# Mutating a nanobody against an Alteromonadaceae polyketide cyclase family protein

The starting design was a 122-residue nanobody set against loops and a helical stretch of its target, a polyketide cyclase / dehydrase and lipid transport protein from Alteromonadaceae.

Target: MFSISVERTVDKPIAEVFRILSDHANYSQFKAVDKSRLVKEGNDESNGLGAVREIQAAGATLHEEIVAFEPPYLLGYIITYSKPLPYKHELGEIRLTEKAGKTHVHWRSRGHINIPLLGNWYFDKQVEKVGQRAFGSILKFIDNMPAPSAK

Starting nanobody: QVQLQESGGGLVQPGGSLRLSCSASGSIGSILAMGWYRQALGKQRELVANIISTGIADYIDSVKGRFTISRDNAKNMVYLQMNSLKPEDTAVYFCNAFILLDDETGEIREYWGQGTQVTVSS

Structure prediction before any mutation:
């Protein structure tokens, strides 16, 4: 089973950090993500509960369904489609809390790679390594973004 | 570009043997896993055997004891030795590979060969 857990305190307001992380069609702004789009709009909000995003990164295509949406604190998702590696995804969670005017982000992902006849352990370790790097780079990018213009 | 090429298919009598080969060529990164799939006429493609870079291999139950997957890392080759062949083994056999193209990004790509026909008939 892979188990990814990345934390970072981001020097941005919590509402701004949540907006960026829930802007599913715009994940291609992150170096780790090649393409992103919204495949299905959410039930009440386009980026909210029931939304499905497609992420293309590191040769993979993932569809992720939003299963928890509690702005500005919680974004939960599950991988429902994946290529080339077949994910059996158990948890996708981005949790935000306010800390002294900054935003603490805890990004977790847990599951296993379900290739018949081959061990979950082999590909799980590769996915864990890559995922920790990707999540870390995304949060670092958000932390280092310039403040929006006040014009 | 990575290319996979199978060879070694053919017509054989029940109880006979064949050895399939798959060569990987092109801009090859690290081959994480290779495998053999087969597709019989009118059926879905099914996994037959897999082998990872460390040499650990596994098989579906219907071929255990009859088929052996092996690899030659120096030649970027994978083999499927098929013994005690049965008419039920008749299918197109496809080579498959998962290749890590870039360790920094973790980019893994899946590649398929064109397939080679195996026919087991008297």
């Amino acid at each position: 089973m892979f188990s990814i857990s990345v934390e970072r305190t981001v020097d941005k307001p919590i509402a701004e950090v949540f907006r960026i992380l829930s802007d599913h069609a715009n994940y291609s702004q992150f170096k780790a993500v090649d393409k992103s789009r919204l495949v299905k709009e959410g039930n009440d909000e386009s980026n909210g509960l029931g939304a499905v995003r497609e992420i293309q990164a590191a040769g993979a295509t993932l569809h992720e369904e939003i299963v928890a949406f509690e702005p500005p604190y919680l974004l939960g998702y599950i991988i429902t489609y994946s290529k080339p590696l077949p994910y059996k995804h158990e948890l996708g969670e981005i949790r935000l809390t306010e800390k002294a005017g900054k935003t603490h982000v805890h990004w977790r992902s847990r599951g296993h790679i379900n290739i018949p006849l081959l061990g979950n352990w082999y590909f799980d370790k590769q996915v864990e390594k890559v995922g920790q790097r990707a999540f870390g780079s995304i949060l670092k990018f958000i932390d280092n973004m310039p403040a929006p213009s006040a014009k | 570009q990575v290319q996979l090429q199978e060879s070694g298919g053919g017509l054989v009598q029940p109880g006979g043997s064949l050895r399939l080969s798959c060569s990987a060529s092109g801009s090859i990164g690290s081959i994480l896993a290779m495998g053999w799939y087969r597709q019989a006429l009118g059926k879905q493609r099914e996994l037959v055997a897999n082998i990872i870079s460390t040499g650990i291999a596994d098989y579906i139950d219907s071929v255990k004891g009859r088929f052996t997957i092996s690899r030659d890392n120096a030649k970027n080759m994978v083999y499927l030795q098929m013994n005690s062949l049965k008419p039920e083994d008749t299918a197109v056999y496809f080579c498959n590979a998962f290749i890590l193209l870039d360790d920094e990004t973790g980019e893994i790509r899946e590649y398929w060969g064109q397939g080679t026909q195996v026919t087991v008939s008297s």

All structures and changes in binding were computed, not measured. Numbering is sequential along each chain and follows no antibody scheme.

In CDR1, L32 lay against target Y122 and F123, and A33 against target L118. Framework L47 and the CDR2 residues N50, I52 and D58 covered the target loop from P116 to W121. In CDR3, F98 met target L85, I115 and F123, E107 met target A58 and G59, and E110 rested on target P84.

## S53I and L100I

S53 in CDR2 had no steady target contact, and L100 in CDR3 only grazed target Q126. The variant ranked far lower than the starting design, which remained the running best. It could not be placed confidently on the target, and the sparse original contacts do not explain the loss.

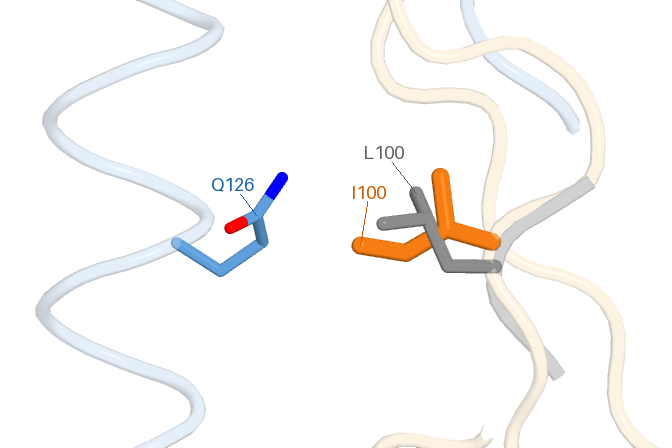
L100I is shown with target Q126, with the old side chain gray, the new one orange and the target blue. The close-ups each come from a single predicted structure, whose polar contacts are dashed; the description keeps to bonds found in a majority of the models.

## T105V

T105 in CDR3 lightly brushed target A58 and V130. Predicted affinity was essentially unchanged, and the mutation was not kept. Valine, similar in shape, made the same faint contacts, suggesting that the threonine hydroxyl contributed little.

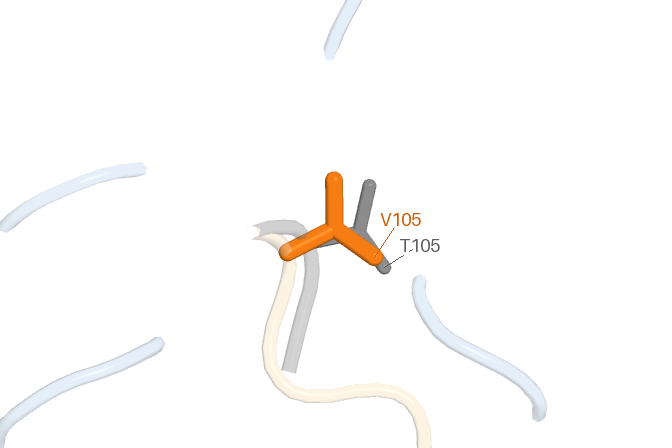
T105V is shown, with no target residue near enough to be drawn.

## I56L and G106L

I56 in CDR2 had no consistent target partner, while G106 in CDR3 just reached target A58 and V130. This pair was predicted to bind worse and was dropped. No reliable pose emerged. Leucine may have crowded the site or restricted a backbone that needed glycine, but the mutations were not separated.

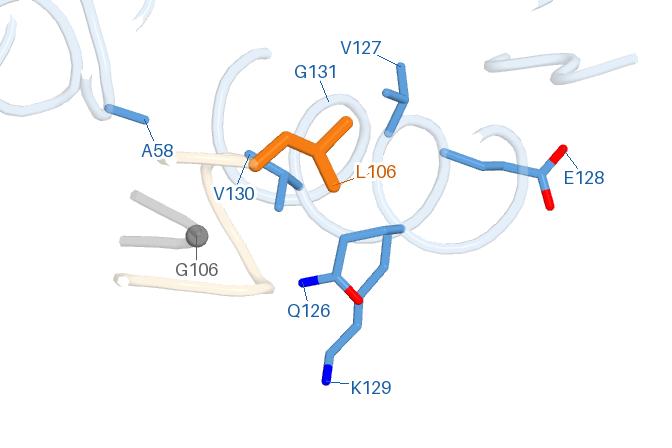
G106L is laid onto the earlier design's pose, beside target A58 and Q126 through G131.

## I108Y and R109Y

In CDR3, I108 made marginal contact with target A58, P84 and Q126, and R109 had no stable partner. The double tyrosine variant ranked far below the running best. Its placement was uncertain, and one or both rings may have been too bulky beside the target's loops.

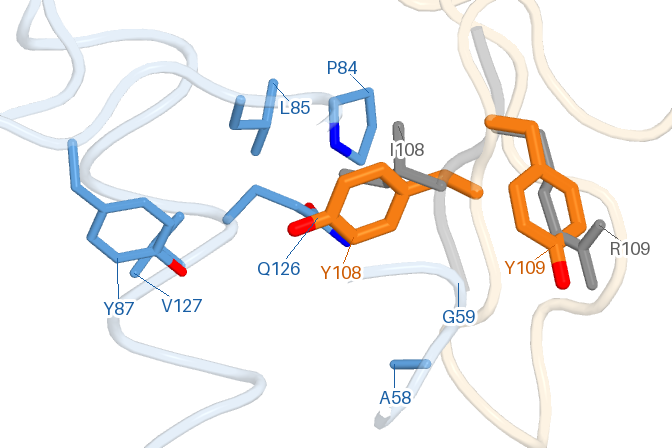
I108Y and R109Y are laid onto the earlier design's pose, near target residues including A58, G59, P84, L85 and Q126.

## F98L and L100Y

Binder F98 sat in the hydrophobic patch of target L85, I115 and F123, while binder L100 skimmed target Q126. Predicted affinity was far lower, and neither mutation was kept. The complex could not be modelled with confidence. Leucine may have filled the patch less well than phenylalanine, though L100Y could also be responsible.

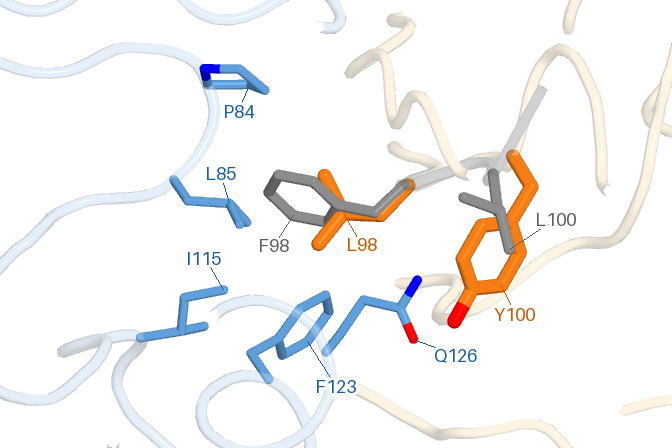
F98L and L100Y appear with target P84, L85, I115, F123 and Q126.

## L32W and E104F

Binder L32 leaned on target Y122 and F123, and E104 in CDR3 scarcely reached target R133. The variant ranked about level with the running best and was not adopted. W32 kept both aromatic partners and added target Q126, while the F104 backbone hydrogen-bonded to target R133. The extra contacts brought no net predicted gain.

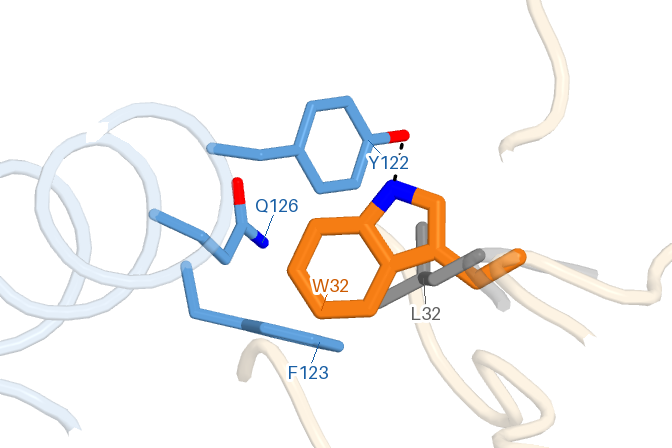
L32W appears with target Y122, F123 and Q126.

## I52T

I52 in CDR2 rested against target L118 and W121. With threonine there, the nanobody was predicted to bind better and became the running best. T52 lay against target Y122 instead, and the backbone of neighbouring binder S53 gained a hydrogen bond to that tyrosine. The smaller, more polar side chain probably let CDR2 settle closer to target Y122.

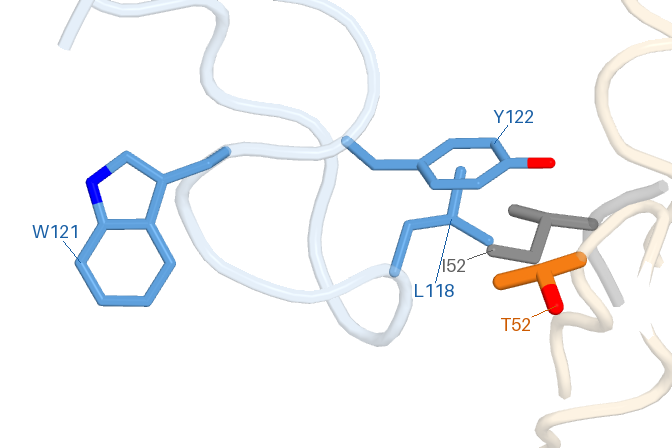
I52T is shown with target L118, W121 and Y122.

## L32Y and Y59V

Binder L32 now touched target F123 and hydrogen-bonded through its backbone to target Y122. Y59 in CDR2 grazed target L117. The pair ranked lower and was set aside.

Y32 contacted target Y122, F123 and Q126, hydrogen-bonding to the last. Elsewhere, binder A33 shifted from target L118 to F123, binder T52 shifted from target Y122 to L118, and binder N50 lost target L117. Removing the Y59 ring may have unsettled CDR2.

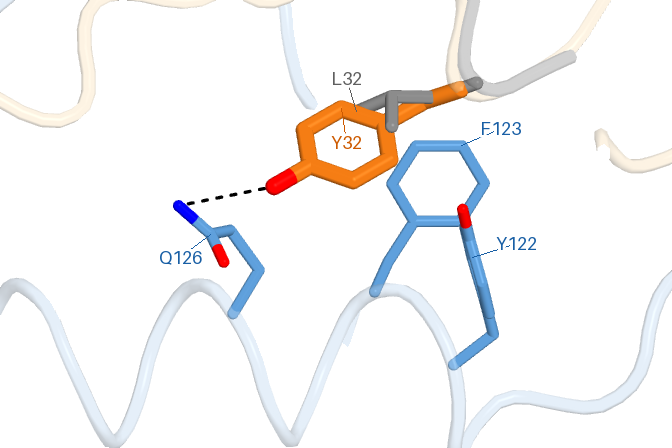
L32Y is shown with target Y122, F123 and Q126.

## D58Q and Y59G

Binder D58 lay against target L117, which binder Y59 only brushed. Predicted affinity was lower, so the running best stood. Q58 and G59 preserved those contacts and binder I60 also reached target L117, but binder S53 lost its hydrogen bond to target Y122, and binder A33 traded target L118 for F123. Glycine may have loosened the strand supporting CDR2.

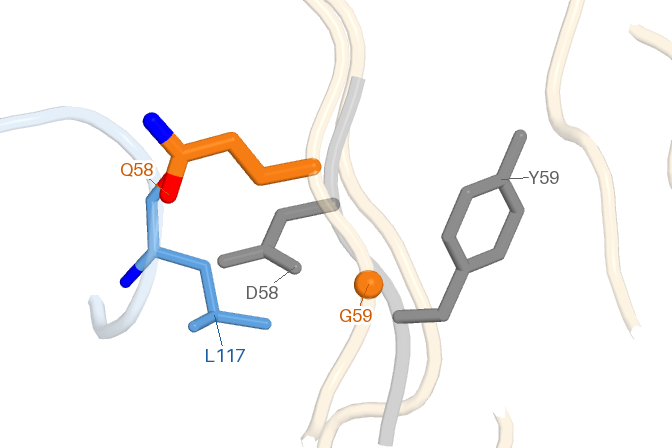
D58Q and Y59G appear beside target L117.

## G106V

Binder G106 made glancing contact with target A58, Q126 and V130. This single mutation ranked far lower and was discarded. No dependable pose was found. Glycine probably allowed a close approach to the target helix, or a CDR3 turn that residues with side chains adopt poorly.

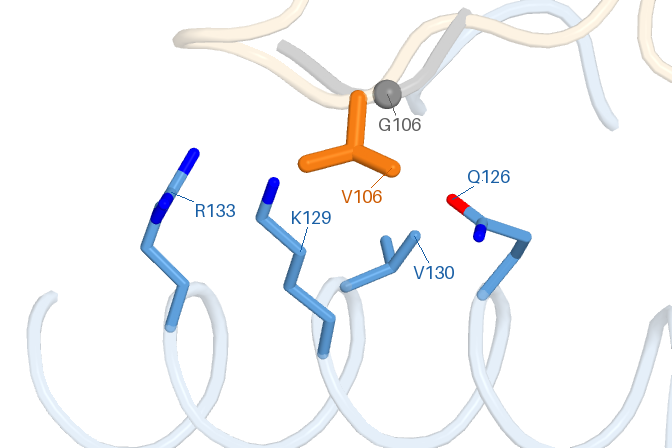
G106V is shown with target Q126, K129, V130 and R133.

## L32Y and I108L

Binder L32 contacted target F123 and, through its backbone, target Y122, while binder I108 now rested on target L85. The variant was predicted to bind far better, and both mutations joined I52T in the running best.

Y32 kept the backbone hydrogen bond, added one to the backbone of target Y122, and spread across target Y122, F123 and Q126. L108 retained target L85 and formed a backbone-to-backbone hydrogen bond with target A58. Binder A33 moved from target L118 to F123, and binder E107 lost target G59.

Leucine, branching farther from the backbone than isoleucine, may have let the two main chains pair. L32Y had ranked lower alongside Y59V, so its partner mattered, but neither mutation here was tested alone.

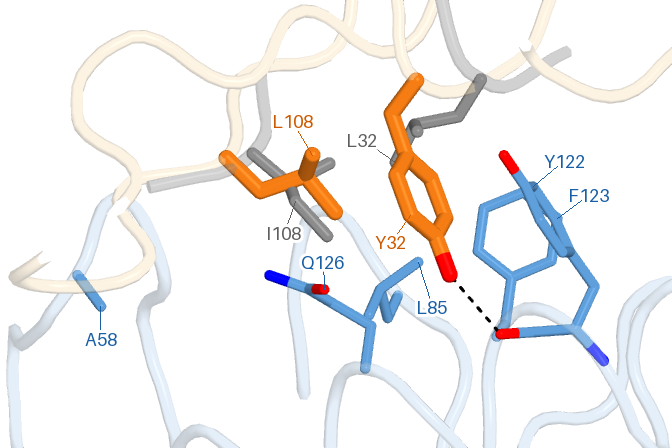
I108L and L32Y appear with target A58, L85, Y122, F123 and Q126.

## Y59R and F98M

Binder Y59 skimmed target L117, and binder F98 nestled among target P84, L85, I115 and F123. Far lower predicted affinity ruled this variant out. It had no trustworthy pose. Flexible methionine may have replaced the flat ring poorly, although losing Y59 had also accompanied earlier declines.

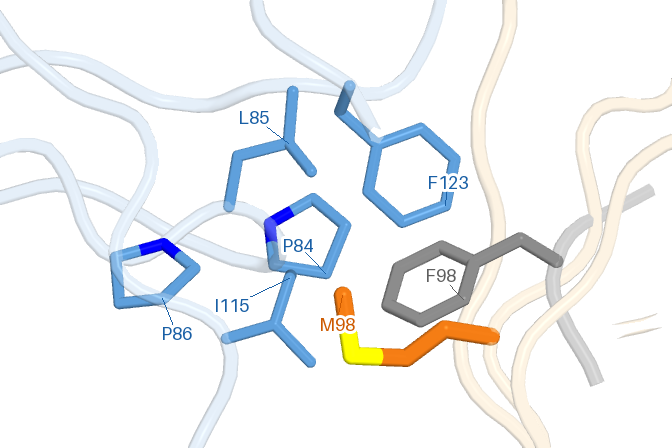
F98M is shown with target P84, L85, P86, I115 and F123.

## Y32Q and G106S

Binder Y32 hydrogen-bonded to target Y122 and also met target F123 and Q126. Binder G106 lay at the fringe of target A58, Q126 and V130. The variant ranked far below the running best and could not be placed reliably. Losing the aromatic surface may have hurt, but G106V suggests that replacing the glycine could have been enough.

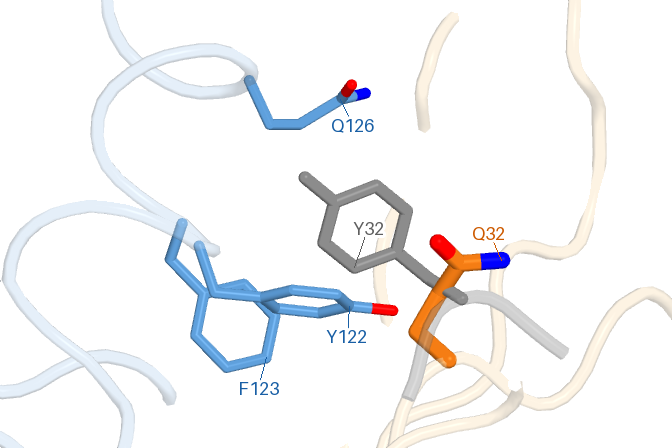
Y32Q appears with target Y122, F123 and Q126.

## N50L and R109H

Binder N50 hydrogen-bonded to the backbone of target P116 and touched target L117 and L118, while binder R109 now lay against target G59. This variant ranked higher and became the running best.

L50 gave up the hydrogen bond but kept both target leucines, and H109 kept target G59. Binder D58 gained contact with target L118, including a hydrogen bond to its backbone. A nonpolar side chain at binder position 50 plausibly suited this hydrophobic loop, though R109H may have contributed.

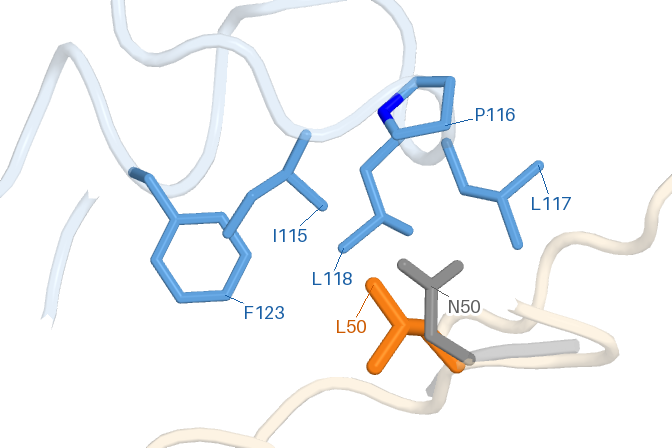
N50L is shown with target I115, P116, L117, L118 and F123.

## Y32I and L108M

Binder Y32 covered target Y122, F123 and Q126, while binder L108 touched target L85 and paired with the backbone of target A58. The variant was predicted to bind far worse and was dropped.

M108 preserved the leucine's contacts, but I32 retained only its backbone hydrogen bond to target Y122. Binder L50 also lost target L117, and binder S53 lost its backbone bond to target Y122. This pattern points to the missing tyrosine as the likelier cause.

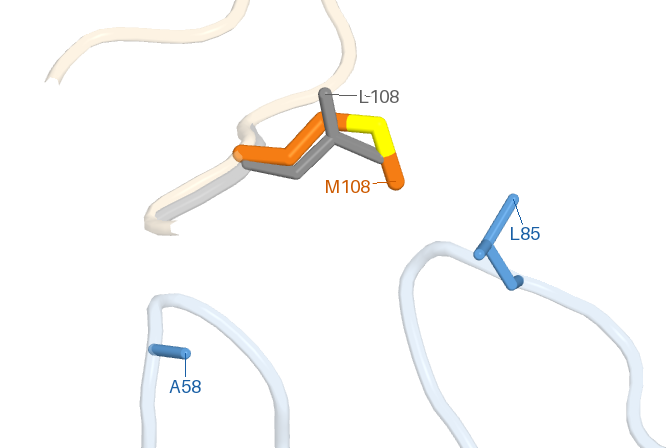
L108M appears with target A58 and L85.

## F98Y and G106A

Binder F98 occupied the patch of target P84, L85, I115 and F123, and binder G106 brushed target A58, Q126 and V130. Predicted affinity was far lower, leaving the running best unchanged.

Y98 lost target P84 and I115, while the A106 backbone hydrogen-bonded to target Q126. Binder D103 lost its salt bridge with target K129, and binder E107 came near the like charge of target D34. The added hydroxyl, the added methyl or both may have displaced CDR3.

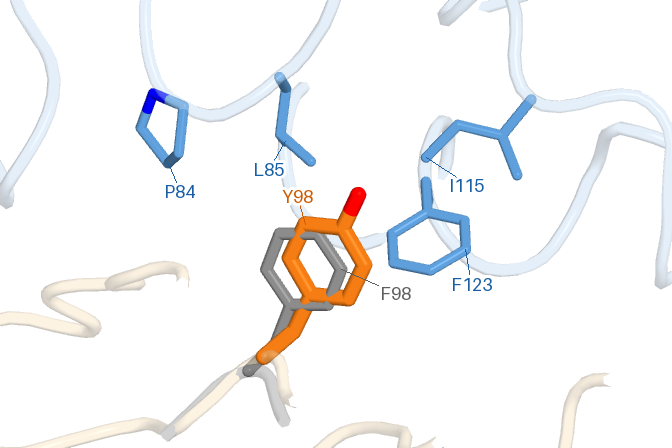
F98Y is shown with target P84, L85, I115 and F123.

## L100K and E110R

Binder L100 just reached target Q126, and binder E110 rested on target P84. The pair ranked far lower and was not kept. Its pose was uncertain, so contacts cannot explain the drop. Added positive charge may have been unfavorable in a loop facing target K129 and R133, but variants with uncharged replacements of L100 had also fared badly.

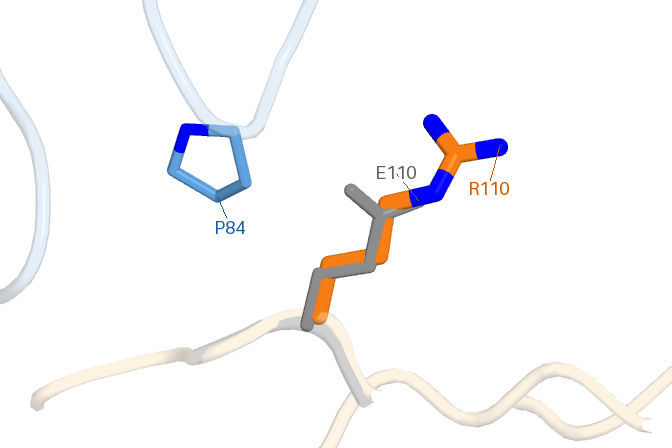
E110R is laid onto the earlier design's pose, beside target P84.

## The final design

The overall best carried L32Y, N50L, I52T, I108L and R109H. It was predicted to bind far better than the start, with a confidently modelled interface.

Final nanobody: QVQLQESGGGLVQPGGSLRLSCSASGSIGSIYAMGWYRQALGKQRELVALITSTGIADYIDSVKGRFTISRDNAKNMVYLQMNSLKPEDTAVYFCNAFILLDDETGELHEYWGQGTQVTVSS

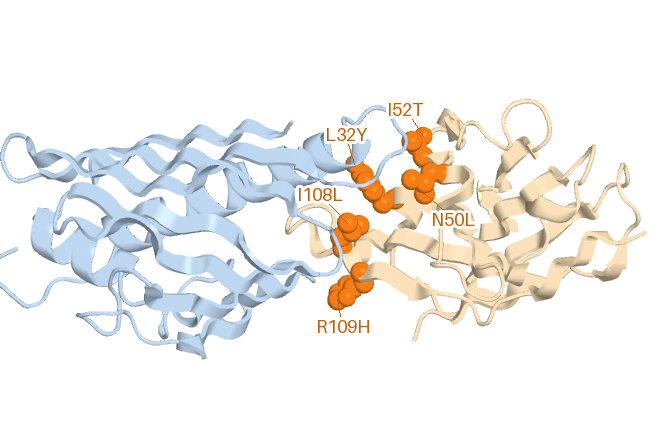
The final complex is shown with the target pale blue, the binder pale orange and the side chains that differ from the start as orange spheres.

## What this target wants from a binder

The predictions favored a nanobody that covered the target's hydrophobic surface and added backbone hydrogen bonds around it. Aromatic rings carried the centre: binder Y32 against target Y122, F123 and Q126, and binder F98 among target P84, L85, I115 and F123. Along target L117, L118 and Y122, the favored CDR2 had nonpolar leucine at 50 and small threonine at 52, with hydrogen bonds from S53 and D58. The favored CDR3 kept glycine at 106, placed leucine at 108 beside target A58 and L85, and paired acidic D103 with target K129.

The predictions argued against replacing binder G106, however slight its contacts looked. Every variant altering binder Y59, F98 or L100 also ranked lower, as did those removing the ring from Y32 or putting tyrosines at 108 and 109. Those mutations always came in pairs, so each is a weaker warning than the one for glycine.